# Reading an antibody interface on PLK4

The target is the cryptic POLO box 1 domain of human PLK4 kinase: TLRSITSPLVAHRLKPIRQKTKKAVVSILDSEEVCVELVKEYASQEYVKEVLQISSDGNTITIYYPNGGRGFPLADRPPSPTDNISRYSFDNLPEKYWRKYQYASRFVQLVRSK

The starting binder is an antibody Fv: VH: QVQLQESGPGLVKPSETLSLTCTVSGFSDFDDIWHWVRQAPGKGLEWLGVIIFGSLTLYNTPFTSRLTISVDTSKNQFSLKLSSVTAADTAVYYCAREDYRYFDHWGQGTLVTVSS VL: EIVLTQSPDFQSVTPKEKVTITCRASQSVGRYLHWYQQKPDQSPKLLIKHASTLESGIPSRFSGSGSGTDFTLTINSLEAEDAATYYCQQGESIRATFGQGTKLEIK

Predicted starting complex, target first:
């Protein structure tokens, strides 16, 4: 698969940044972790429905669904993790999350190249 | 599916600004990663720059002082401006979409000639 | 900057024969090496992605191999319509780069 031939992202020593896109928020946190918040609009309000939080060395991916899957209002930081989280290593990340991980990896590369 | 179309003037005078627009149609799952690539007559492909998330840009080093890439999300368009052009900037200009680190969709290209 | 060097620059080949084009990267690109075909007055067309994965709609006579720095595009049993210029492109860096191109002619 793609992940068997790629290296994990590395976010060490990057300044925090929060970037809103059409369907997501991608950020580098003060902890040097990388966060992808998937955003959905309901009744003219944006909610965070899914969060991928990637460790600074790219090897640990924590995934959760805010507010029991009902979503959490979009704010200036990611929602706090809930009790129902899934955690994967880079080598064992399910395919359904891989595109989001690659998106985050490209974002980190761009930030590092500035 | 996704389709890209370059548009803009085919003739630009030296020292002026080359300005092109890429119009995007079709659906995408996420905000895509958009590139500009050019090809001088009889020459190879030359990468110019990228814009991601509608605002974050990175340009090929020789073009850093002359190139601007921007997005108009309301029109599903992204644009290229290259200032202070010379005959060396004569080329076919392509817009392209990146997916999984390769370019899966290209516009048909538009020739821009820099001439007095 | 990751420099990609293709070989050969030009090749003239009899139909039905096998063609091999190489691409060497100045540093590892993993498997993020892609191949494009470009015919005169046309835009580039993706053939092979991630070193060896055939793009949908591309004939099975095209194949790719390699990883790291050394990559190969193979056309098995060349057809007349394969006359074109072929480019490799690395996507490891967000700063994309292309090989100089290999022009392939028939006969």
């Amino acid at each position: 698969t793609l992940r068997s031939i790629t290296s994990p992202l590395v976010a060490h020593r990057l300044k925090p940044i929060r970037q809103k896109t059409k369907k997501a928020v991608v950020s580098i946190l003060d902890s040097e972790e990388v966060c992808v918040e998937l955003v959905k609009e309901y009744a003219s309000q944006e909610y965070v429905k899914e969060v991928l939080q990637i460790s600074s060395d790219g090897n640990t991916i924590t995934i959760y669904y805010p507010n029991g899957g009902r979503g959490f209002p979009l704010a200036d930081r990611p929602p706090s993790p809930t009790d129902n989280i899934s955690r994967y290593s880079f080598d064992n990340l399910p395919e359904k999350y891989w595109r989001k991980y690659q998106y985050a990896s490209r974002f980190v590369q761009l930030v590092r190249s500035k | 599916q996704v389709q890209l179309q370059e548009s803009g003037p085919g003739l630009v005078k030296p020292s002026e600004t080359l300005s092109l627009t890429c119009t995007v149609s079709g659906f995408s799952d996420f905000d895509d990663i958009w590139h500009w690539v050019r090809q001088a007559p009889g020459k190879g492909l030359e990468w110019l720059g990228v814009i991601i998330f509608g605002s974050l840009t990175l340009y090929n080093t020789p073009f850093t002082s002359r190139l601007t890439i921007s997005v108009d999300t309301s029109k599903n368009q992204f644009s290229l401006k290259l200032s202070s052009v010379t005959a060396a900037d004569t080329a076919v200009y392509y817009c392209a979409r990146e997916d999984y680190r390769y370019f899966d969709h290209w516009g048909q290209g538009t020739l821009v000639t820099v001439s007095s | 900057e990751i420099v990609l060097t293709q070989s050969p620059d030009f090749q003239s080949v009899t139909p039905k024969e096998k063609v091999t084009i190489t691409c060497r990267a100045s540093q590892s690109v993993g498997r993020y090496l892609h191949w494009y075909q470009q015919k005169p007055d046309q835009s580039p067309k993706l053939l092979i992605k991630h070193a060896s994965t055939l793009e949908s709609g591309i004939p099975s006579r095209f194949s790719g191999s390699g990883s790291g720095t050394d990559f190969t595009l193979t056309i098995n049993s060349l057809e007349a319509e394969d006359a074109a210029t072929y480019y490799c492109q690395q996507g490891e860096s967000i700063r994309a780069t292309f090989g100089q191109g290999t022009k392939l002619e028939i006969k």

The site centers on a target helix carrying R99, Y103, R106, F107 and L110, flanked by strands, the T21–K23 loop and the N-terminal segment. Binder residues are always marked heavy or light and numbered sequentially along each chain; unmarked residues are the target's.

All structures and binding outcomes here are computed, not measured. Each variant is compared with the reference, the best design so far.

## Heavy R101->G, light G30->I

Heavy R101 hydrogen-bonds to S105 but lies against the like-charged R106; light G30 has no steady contact. What do glycine and isoleucine change?

Prediction: The variant ranks lower. Both new residues only graze the target, so the arginine's contacts may outweigh its repulsion.

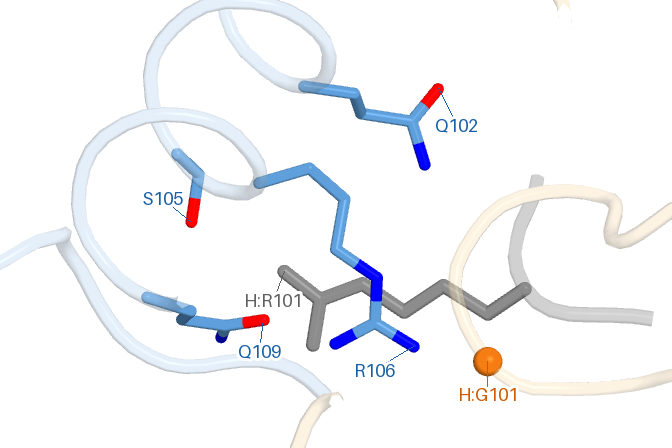
Heavy R101->G near S105 and R106, with the old side chain gray, the new orange and target residues blue. Throughout, dashed lines are the polar contacts of just the one model drawn; only those that persist from model to model count as bonds in the text.

## Heavy D29->Y, F30->Y, R101->H

Heavy D29 bonds to K23 through its backbone, heavy F30 meets L38, K100 and Y103, and heavy R101 bonds to S105. How do polar rings fare?

Prediction: Modelled binding is weaker. The K23 bond survives and others form to K100, Q102 and R106, perhaps too little to repay losing L38 and S105.

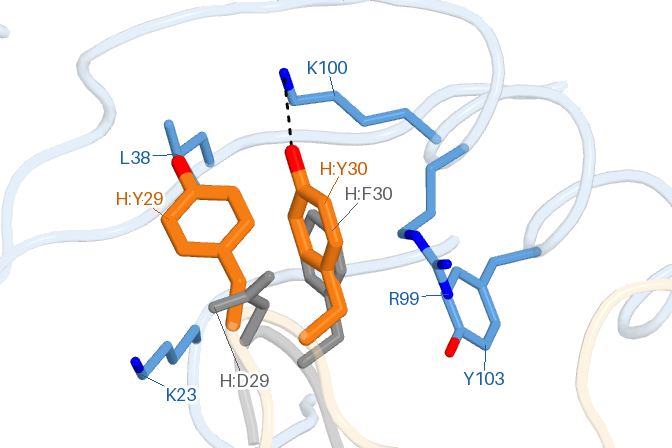
Heavy F30->Y and D29->Y near K23, L38, K100 and Y103.

## Heavy L56->V, R101->Q

Heavy L56 covers Q19, F107 and L110, while heavy R101 reaches S105. What follows from shortening both?

Prediction: The calculation disfavors it. Valine loses F107 and glutamine loses S105, suggesting that reach matters.

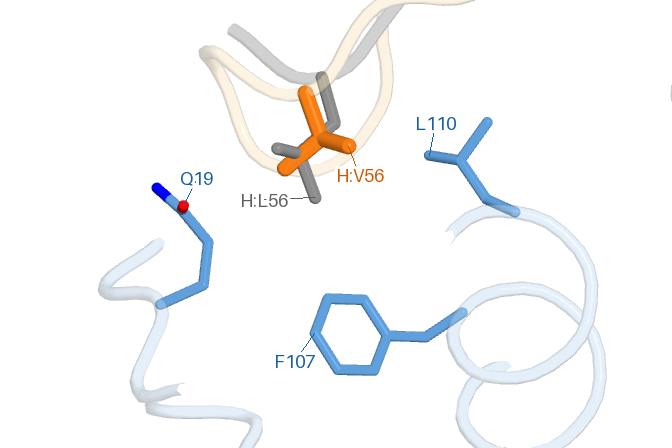
Heavy L56->V beside Q19, F107 and L110.

## Heavy F30->W, V50->F, F53->V

Heavy F30 and heavy F53 share Y103, the latter also touching V26; heavy V50 has no steady partner. What does redistributing bulk do?

Prediction: This scores below the reference. Tryptophan adds A24 and V36, and phenylalanine meets R106 and L110. However, valine loses V26, heavy D99 its R99 salt bridge and heavy R101 its S105 bond, possibly outweighing those gains.

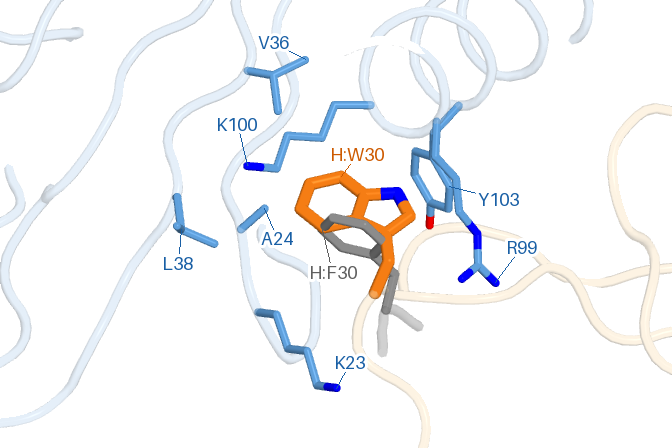
Heavy F30->W among A24, V36, L38 and Y103.

## Heavy D31->H, L56->P, E98->Q

Heavy D31 bonds to T21 and K22, heavy L56 covers F107, and heavy E98 pairs with R106. What if both acids go and proline enters?

Prediction: The variant ranks far lower. Its pose is too uncertain for contacts to explain why.

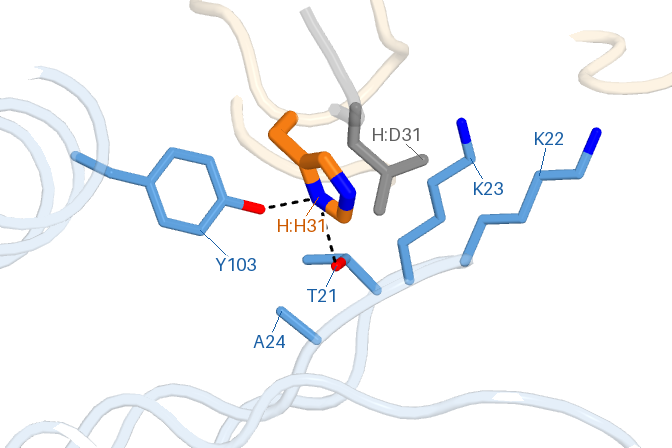
Heavy D31->H near T21, K22 and Y103.

## Heavy F30->W, F53->A

Heavy F30 touches L38, K100 and Y103; heavy F53 spans Q19, T21, V26, Y103 and F107. What if one grows and the other shrinks?

Prediction: The variant ranks higher and becomes the reference. Tryptophan adds A24, V36 and R99, while alanine keeps Q19 and F107 and bonds to Y103 through its backbone. Heavy D29 and heavy D32 gain salt bridges to R99. Less bulk may let the loops settle, though neither substitution is tested alone.

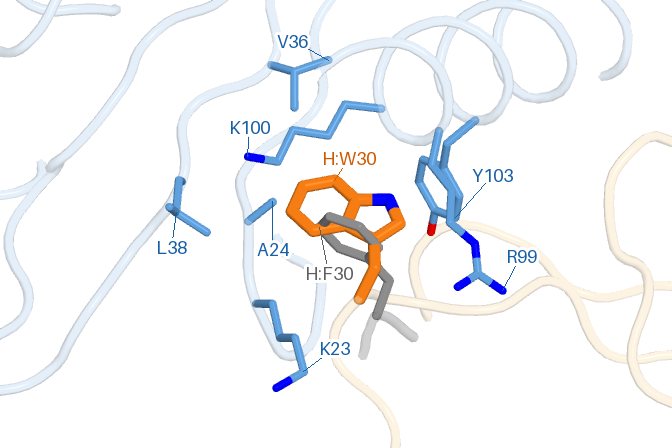
Heavy F30->W with A24, V36, R99 and Y103.

## Heavy I52->W, R97->Y, Y100->M

Heavy I52 rests on the central helix, heavy R97 sits near the like-charged R99, and heavy Y100 touches L2, W98 and Q102. Where does this trio land?

Prediction: It ranks about level and is not kept. A new Y103 hydrogen bond and relieved repulsion may be offset by heavy W30 losing A24 and V36.

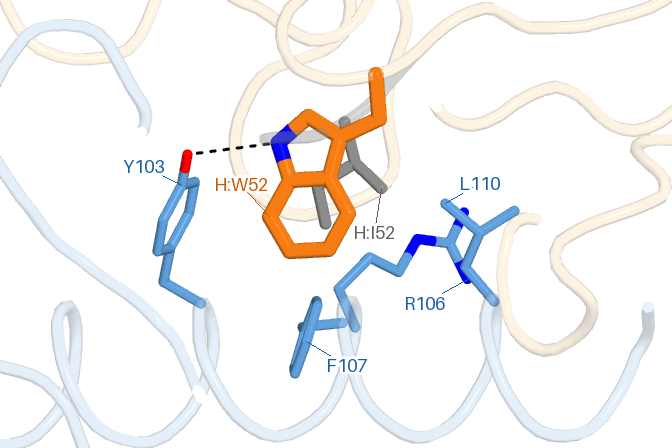
Heavy I52->W against Y103, R106, F107 and L110.

## Heavy W30->F, D31->P, Y100->A

Heavy W30 occupies the V36–L38 patch, heavy D31 bonds to the T21 loop, and heavy Y100 touches W98. How much do these side chains matter?

Prediction: Computed binding is essentially unchanged, and the reference stays. Phenylalanine keeps the patch, proline meets R99 and Y103, and alanine only brushes Q102. The loop bonds and tyrosine seem replaceable.

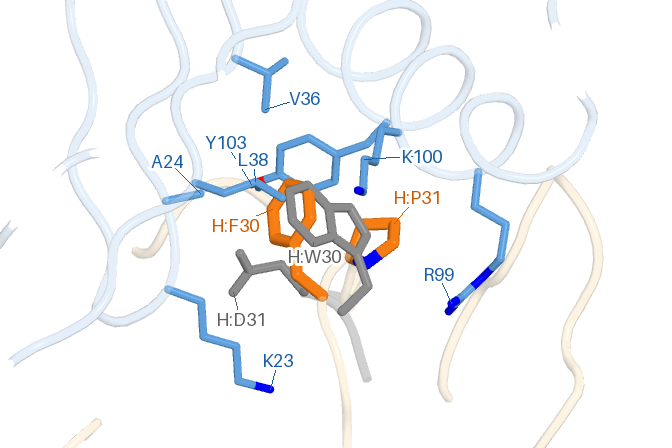
Heavy W30->F and D31->P near K23, V36 and Y103.

## Heavy T57->Q, Y100->V, light G91->W

Heavy T57 and light G91 use their backbones to bond to K114 and R106 respectively; heavy Y100 touches L2, W98 and Q102. How do the replacements compare?

Prediction: They score below the reference. Glutamine keeps K114 and valine meets I5 and Q102. Tryptophan trades the R106 bond for packing, perhaps displacing heavy R101 from that residue.

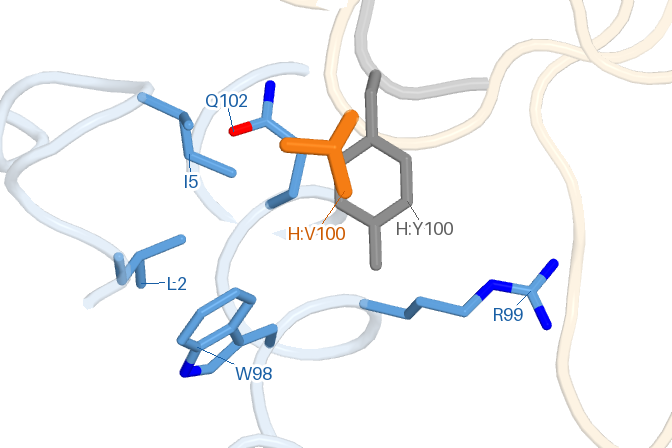
Heavy Y100->V near L2, I5, W98 and Q102.

## Heavy W30->F, D31->P, A53->H

Heavy W30 covers L38, heavy D31 holds the T21 loop, and heavy A53 touches Q19 and F107. What happens when histidine accompanies phenylalanine and proline?

Prediction: The ranking hardly moves, and the reference stays. Histidine bonds to Y103 and the backbones of Q19, A24 and V26, possibly balancing lost loop bonds and R99 salt bridges.

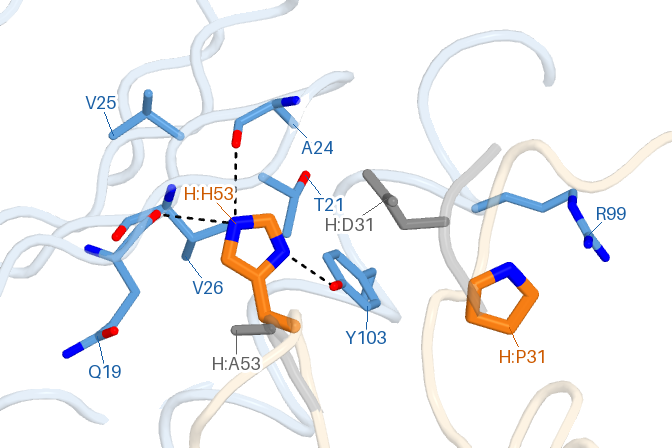
Heavy A53->H and D31->P near Q19, A24, V26 and Y103.

## Heavy S28->D, W30->V

The backbone of heavy S28 bonds to K23, and heavy W30 spreads across A24, V36, L38 and the helix. What do aspartate and valine bring?

Prediction: The variant roughly ties and is not kept. The K23 bond persists, but valine touches only R99. The contacts do not explain why this costs so little.

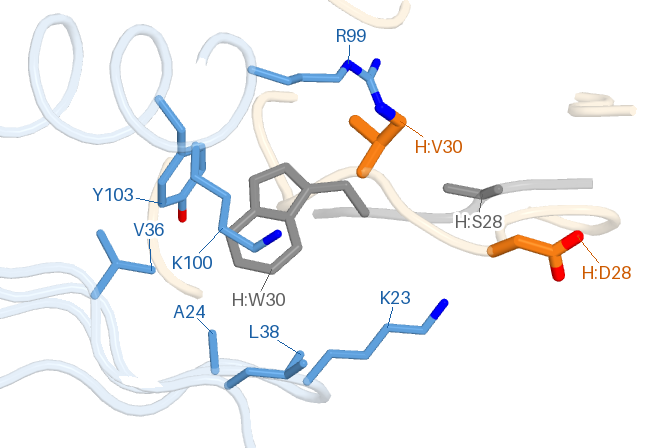
Heavy W30->V and S28->D near K23, V36 and R99.

## Heavy D29->Q, A53->I, light Y32->K

Heavy D29 pairs with R99, heavy A53 bonds to Y103, and light Y32 touches T6. How does a more positive binder with an added isoleucine fare?

Prediction: Expected binding is far weaker. Isoleucine gains packing, but all three of those interactions disappear. Extra positive charge may also suit this basic site poorly.

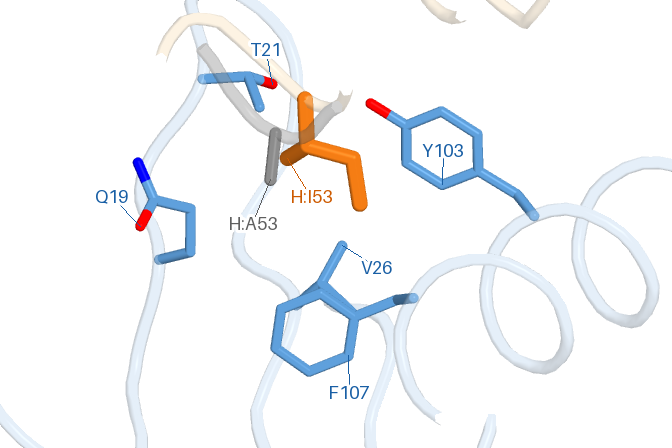
Heavy A53->I among Q19, V26, Y103 and F107.

## Heavy I33->Q, I52->Q, L56->Y

Together, these aliphatic residues cover Y103, R106, F107 and L110. What if they become more polar?

Prediction: The calculation strongly disfavors the variant. No reliable pose emerges, so lost hydrophobic packing is only a plausible explanation.

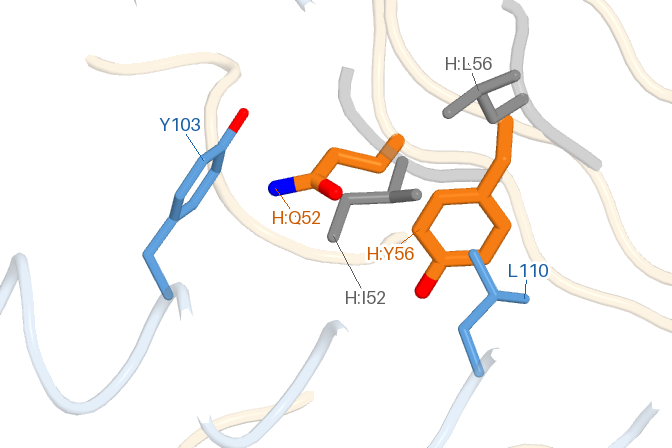
Heavy L56->Y and I52->Q near Y103 and L110, with the old binder laid onto the new pose.

## Heavy W30->F, D99->E, light S93->N

Heavy W30 fills the V36–L38 patch, heavy D99 pairs with R99, and light S93 skims R106 and Q109. What do conservative substitutions do?

Prediction: The variant scores above the reference and replaces it. Phenylalanine retains the patch, glutamate adds packing to the R99 salt bridge, and asparagine stays peripheral. The longer acid may help, as may a new bond from light I94 to Q109, but credit cannot be separated.

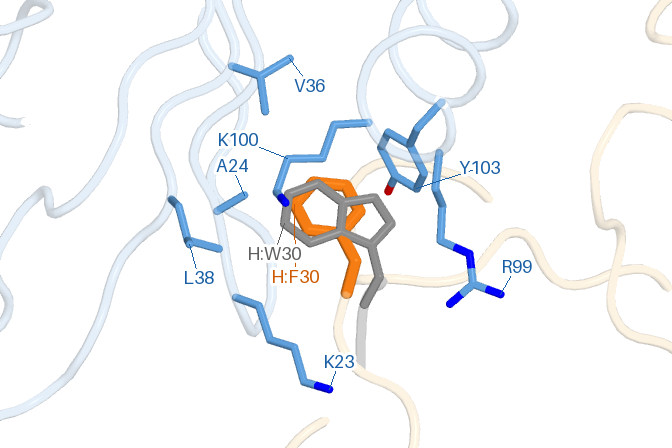
Heavy W30->F beside A24, V36, L38 and Y103.

## Heavy F30->Y, E98->Q, Y100->V

Heavy F30 contacts A24, V36 and L38, heavy E98 pairs with R106, and heavy Y100 touches W98, R99 and Q102. How do a hydroxyl, an amide and a smaller side chain compare?

Prediction: They rank lower. The new tyrosine leaves the hydrophobic patch and bonds to R99, glutamine loses the salt bridge, and valine shifts toward I5. Any of these could contribute.

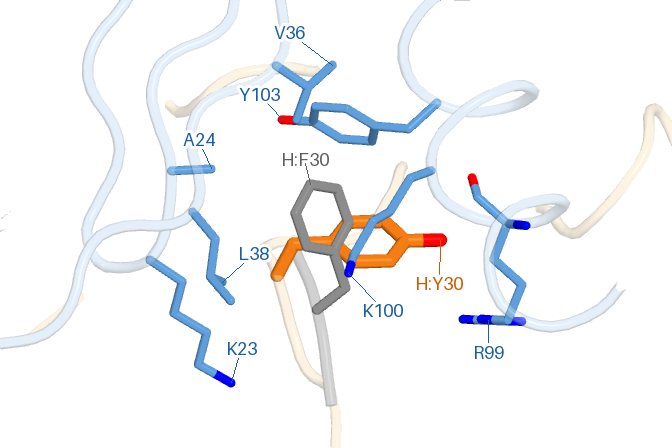
Heavy F30->Y near V36, L38 and R99.

## Heavy S28->Q, A53->W, light R31->Y

Heavy S28 bonds to K23, heavy A53 meets Q19, Y103 and F107, and light R31 touches I5. What comes of an amide and two rings?

Prediction: Modelled binding weakens. Glutamine keeps K23 and tyrosine adds L2 and T6, but tryptophan moves to T21 and K22, probably too large for alanine's niche.

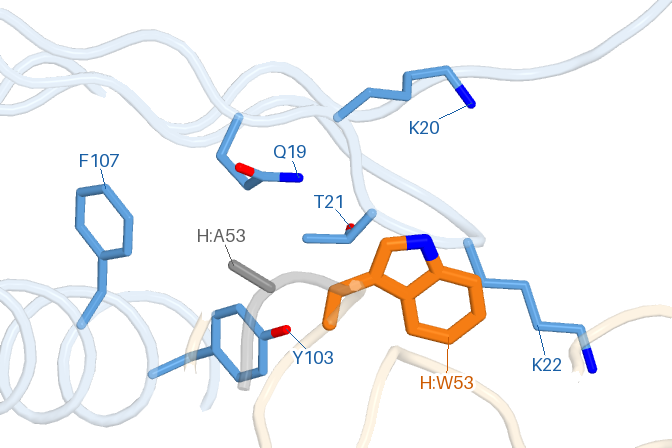
Heavy A53->W near T21, K22, Y103 and F107.

## Heavy A53->F, Y100->L, R101->G

Heavy A53 touches Q19 and F107, heavy Y100 lies against R99 and its neighbors, and heavy R101 bonds to S105. What if the first grows and the others shrink?

Prediction: This scores far below the reference. Those Q19, F107, R99 and S105 contacts vanish, suggesting that two binder loops lose their fit together.

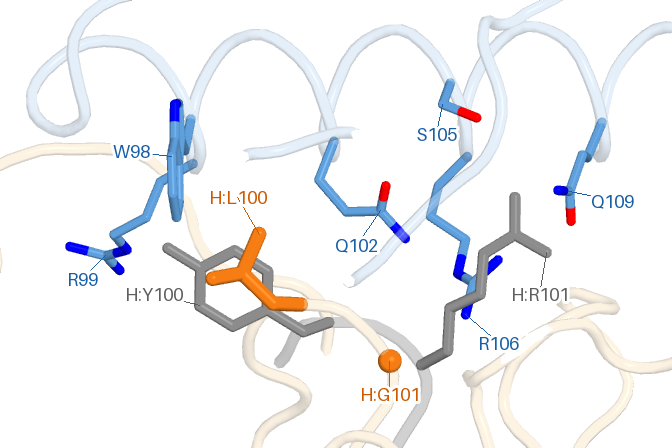
Heavy Y100->L and R101->G near R99, S105 and R106.

## Heavy G54->E, Y100->G, light Y32->F

Heavy G54 grazes K20 and T21, heavy Y100 touches W98, R99 and Q102, and light Y32 meets T6. What follows from adding an acid while removing a ring and a hydroxyl?

Prediction: The calculation slightly favors this variant, which becomes the reference. Glutamate rests on T21 and bonds to the K22 backbone, while phenylalanine adds L2 and I5. These gains may just outweigh the contacts glycine gives up.

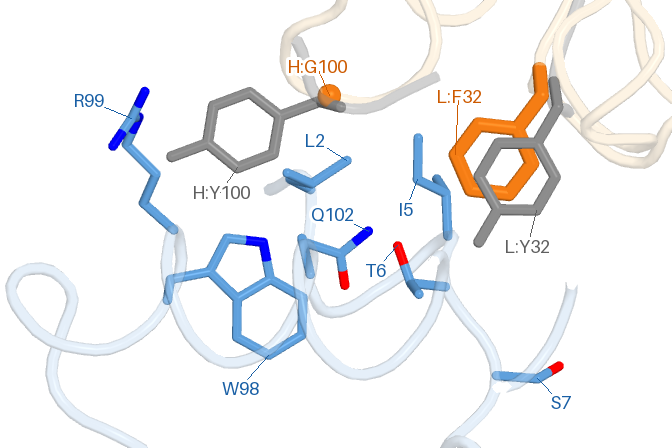
Light Y32->F and heavy Y100->G near L2, I5, T6 and Q102.

## The resulting design and its lessons

The best design carries heavy F53->A, G54->E, D99->E and Y100->G, with light Y32->F and S93->N. It ranks far higher than the start, and its interface is confidently predicted.

Its sequence is: VH: QVQLQESGPGLVKPSETLSLTCTVSGFSDFDDIWHWVRQAPGKGLEWLGVIIAESLTLYNTPFTSRLTISVDTSKNQFSLKLSSVTAADTAVYYCAREEGRYFDHWGQGTLVTVSS VL: EIVLTQSPDFQSVTPKEKVTITCRASQSVGRFLHWYQQKPDQSPKLLIKHASTLESGIPSRFSGSGSGTDFTLTINSLEAEDAATYYCQQGENIRATFGQGTKLEIK

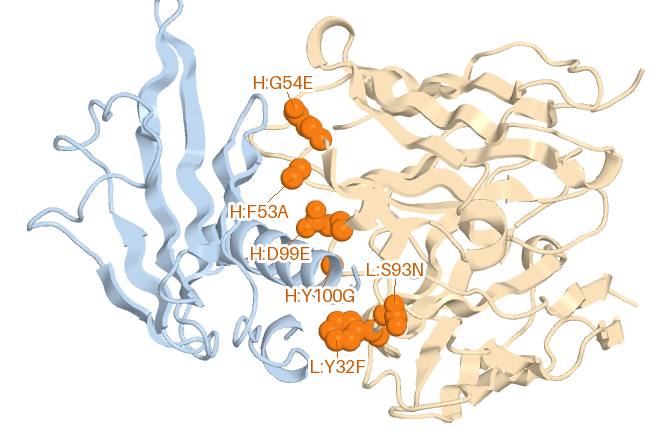
The final complex, with the target pale blue, the binder pale orange and side chains that differ from the start as orange spheres.

Because substitutions come in groups, single-position lessons are inferences. The predictions favor hydrophobic side chains at heavy 33, 52 and 56 over Y103, F107 and L110. Around that core, they favor acids at heavy 32 and 99 facing R99, glutamate at heavy 98 facing R106, and arginine at heavy 101 reaching S105.

Phenylalanine or tryptophan at heavy 30 suits the V36–L38 patch, although a valine variant ties. Alanine suits heavy 53, with hydrogen-bonding histidine tolerated. An aromatic ring at light 32 covers the N-terminal segment, while heavy 100 appears not to need one.

The predictions disfavor variants that put larger hydrophobic residues at heavy 53, tyrosine at heavy 30 or tryptophan at light 91, and those that neutralize heavy E98, replace heavy R101 or make the core polar.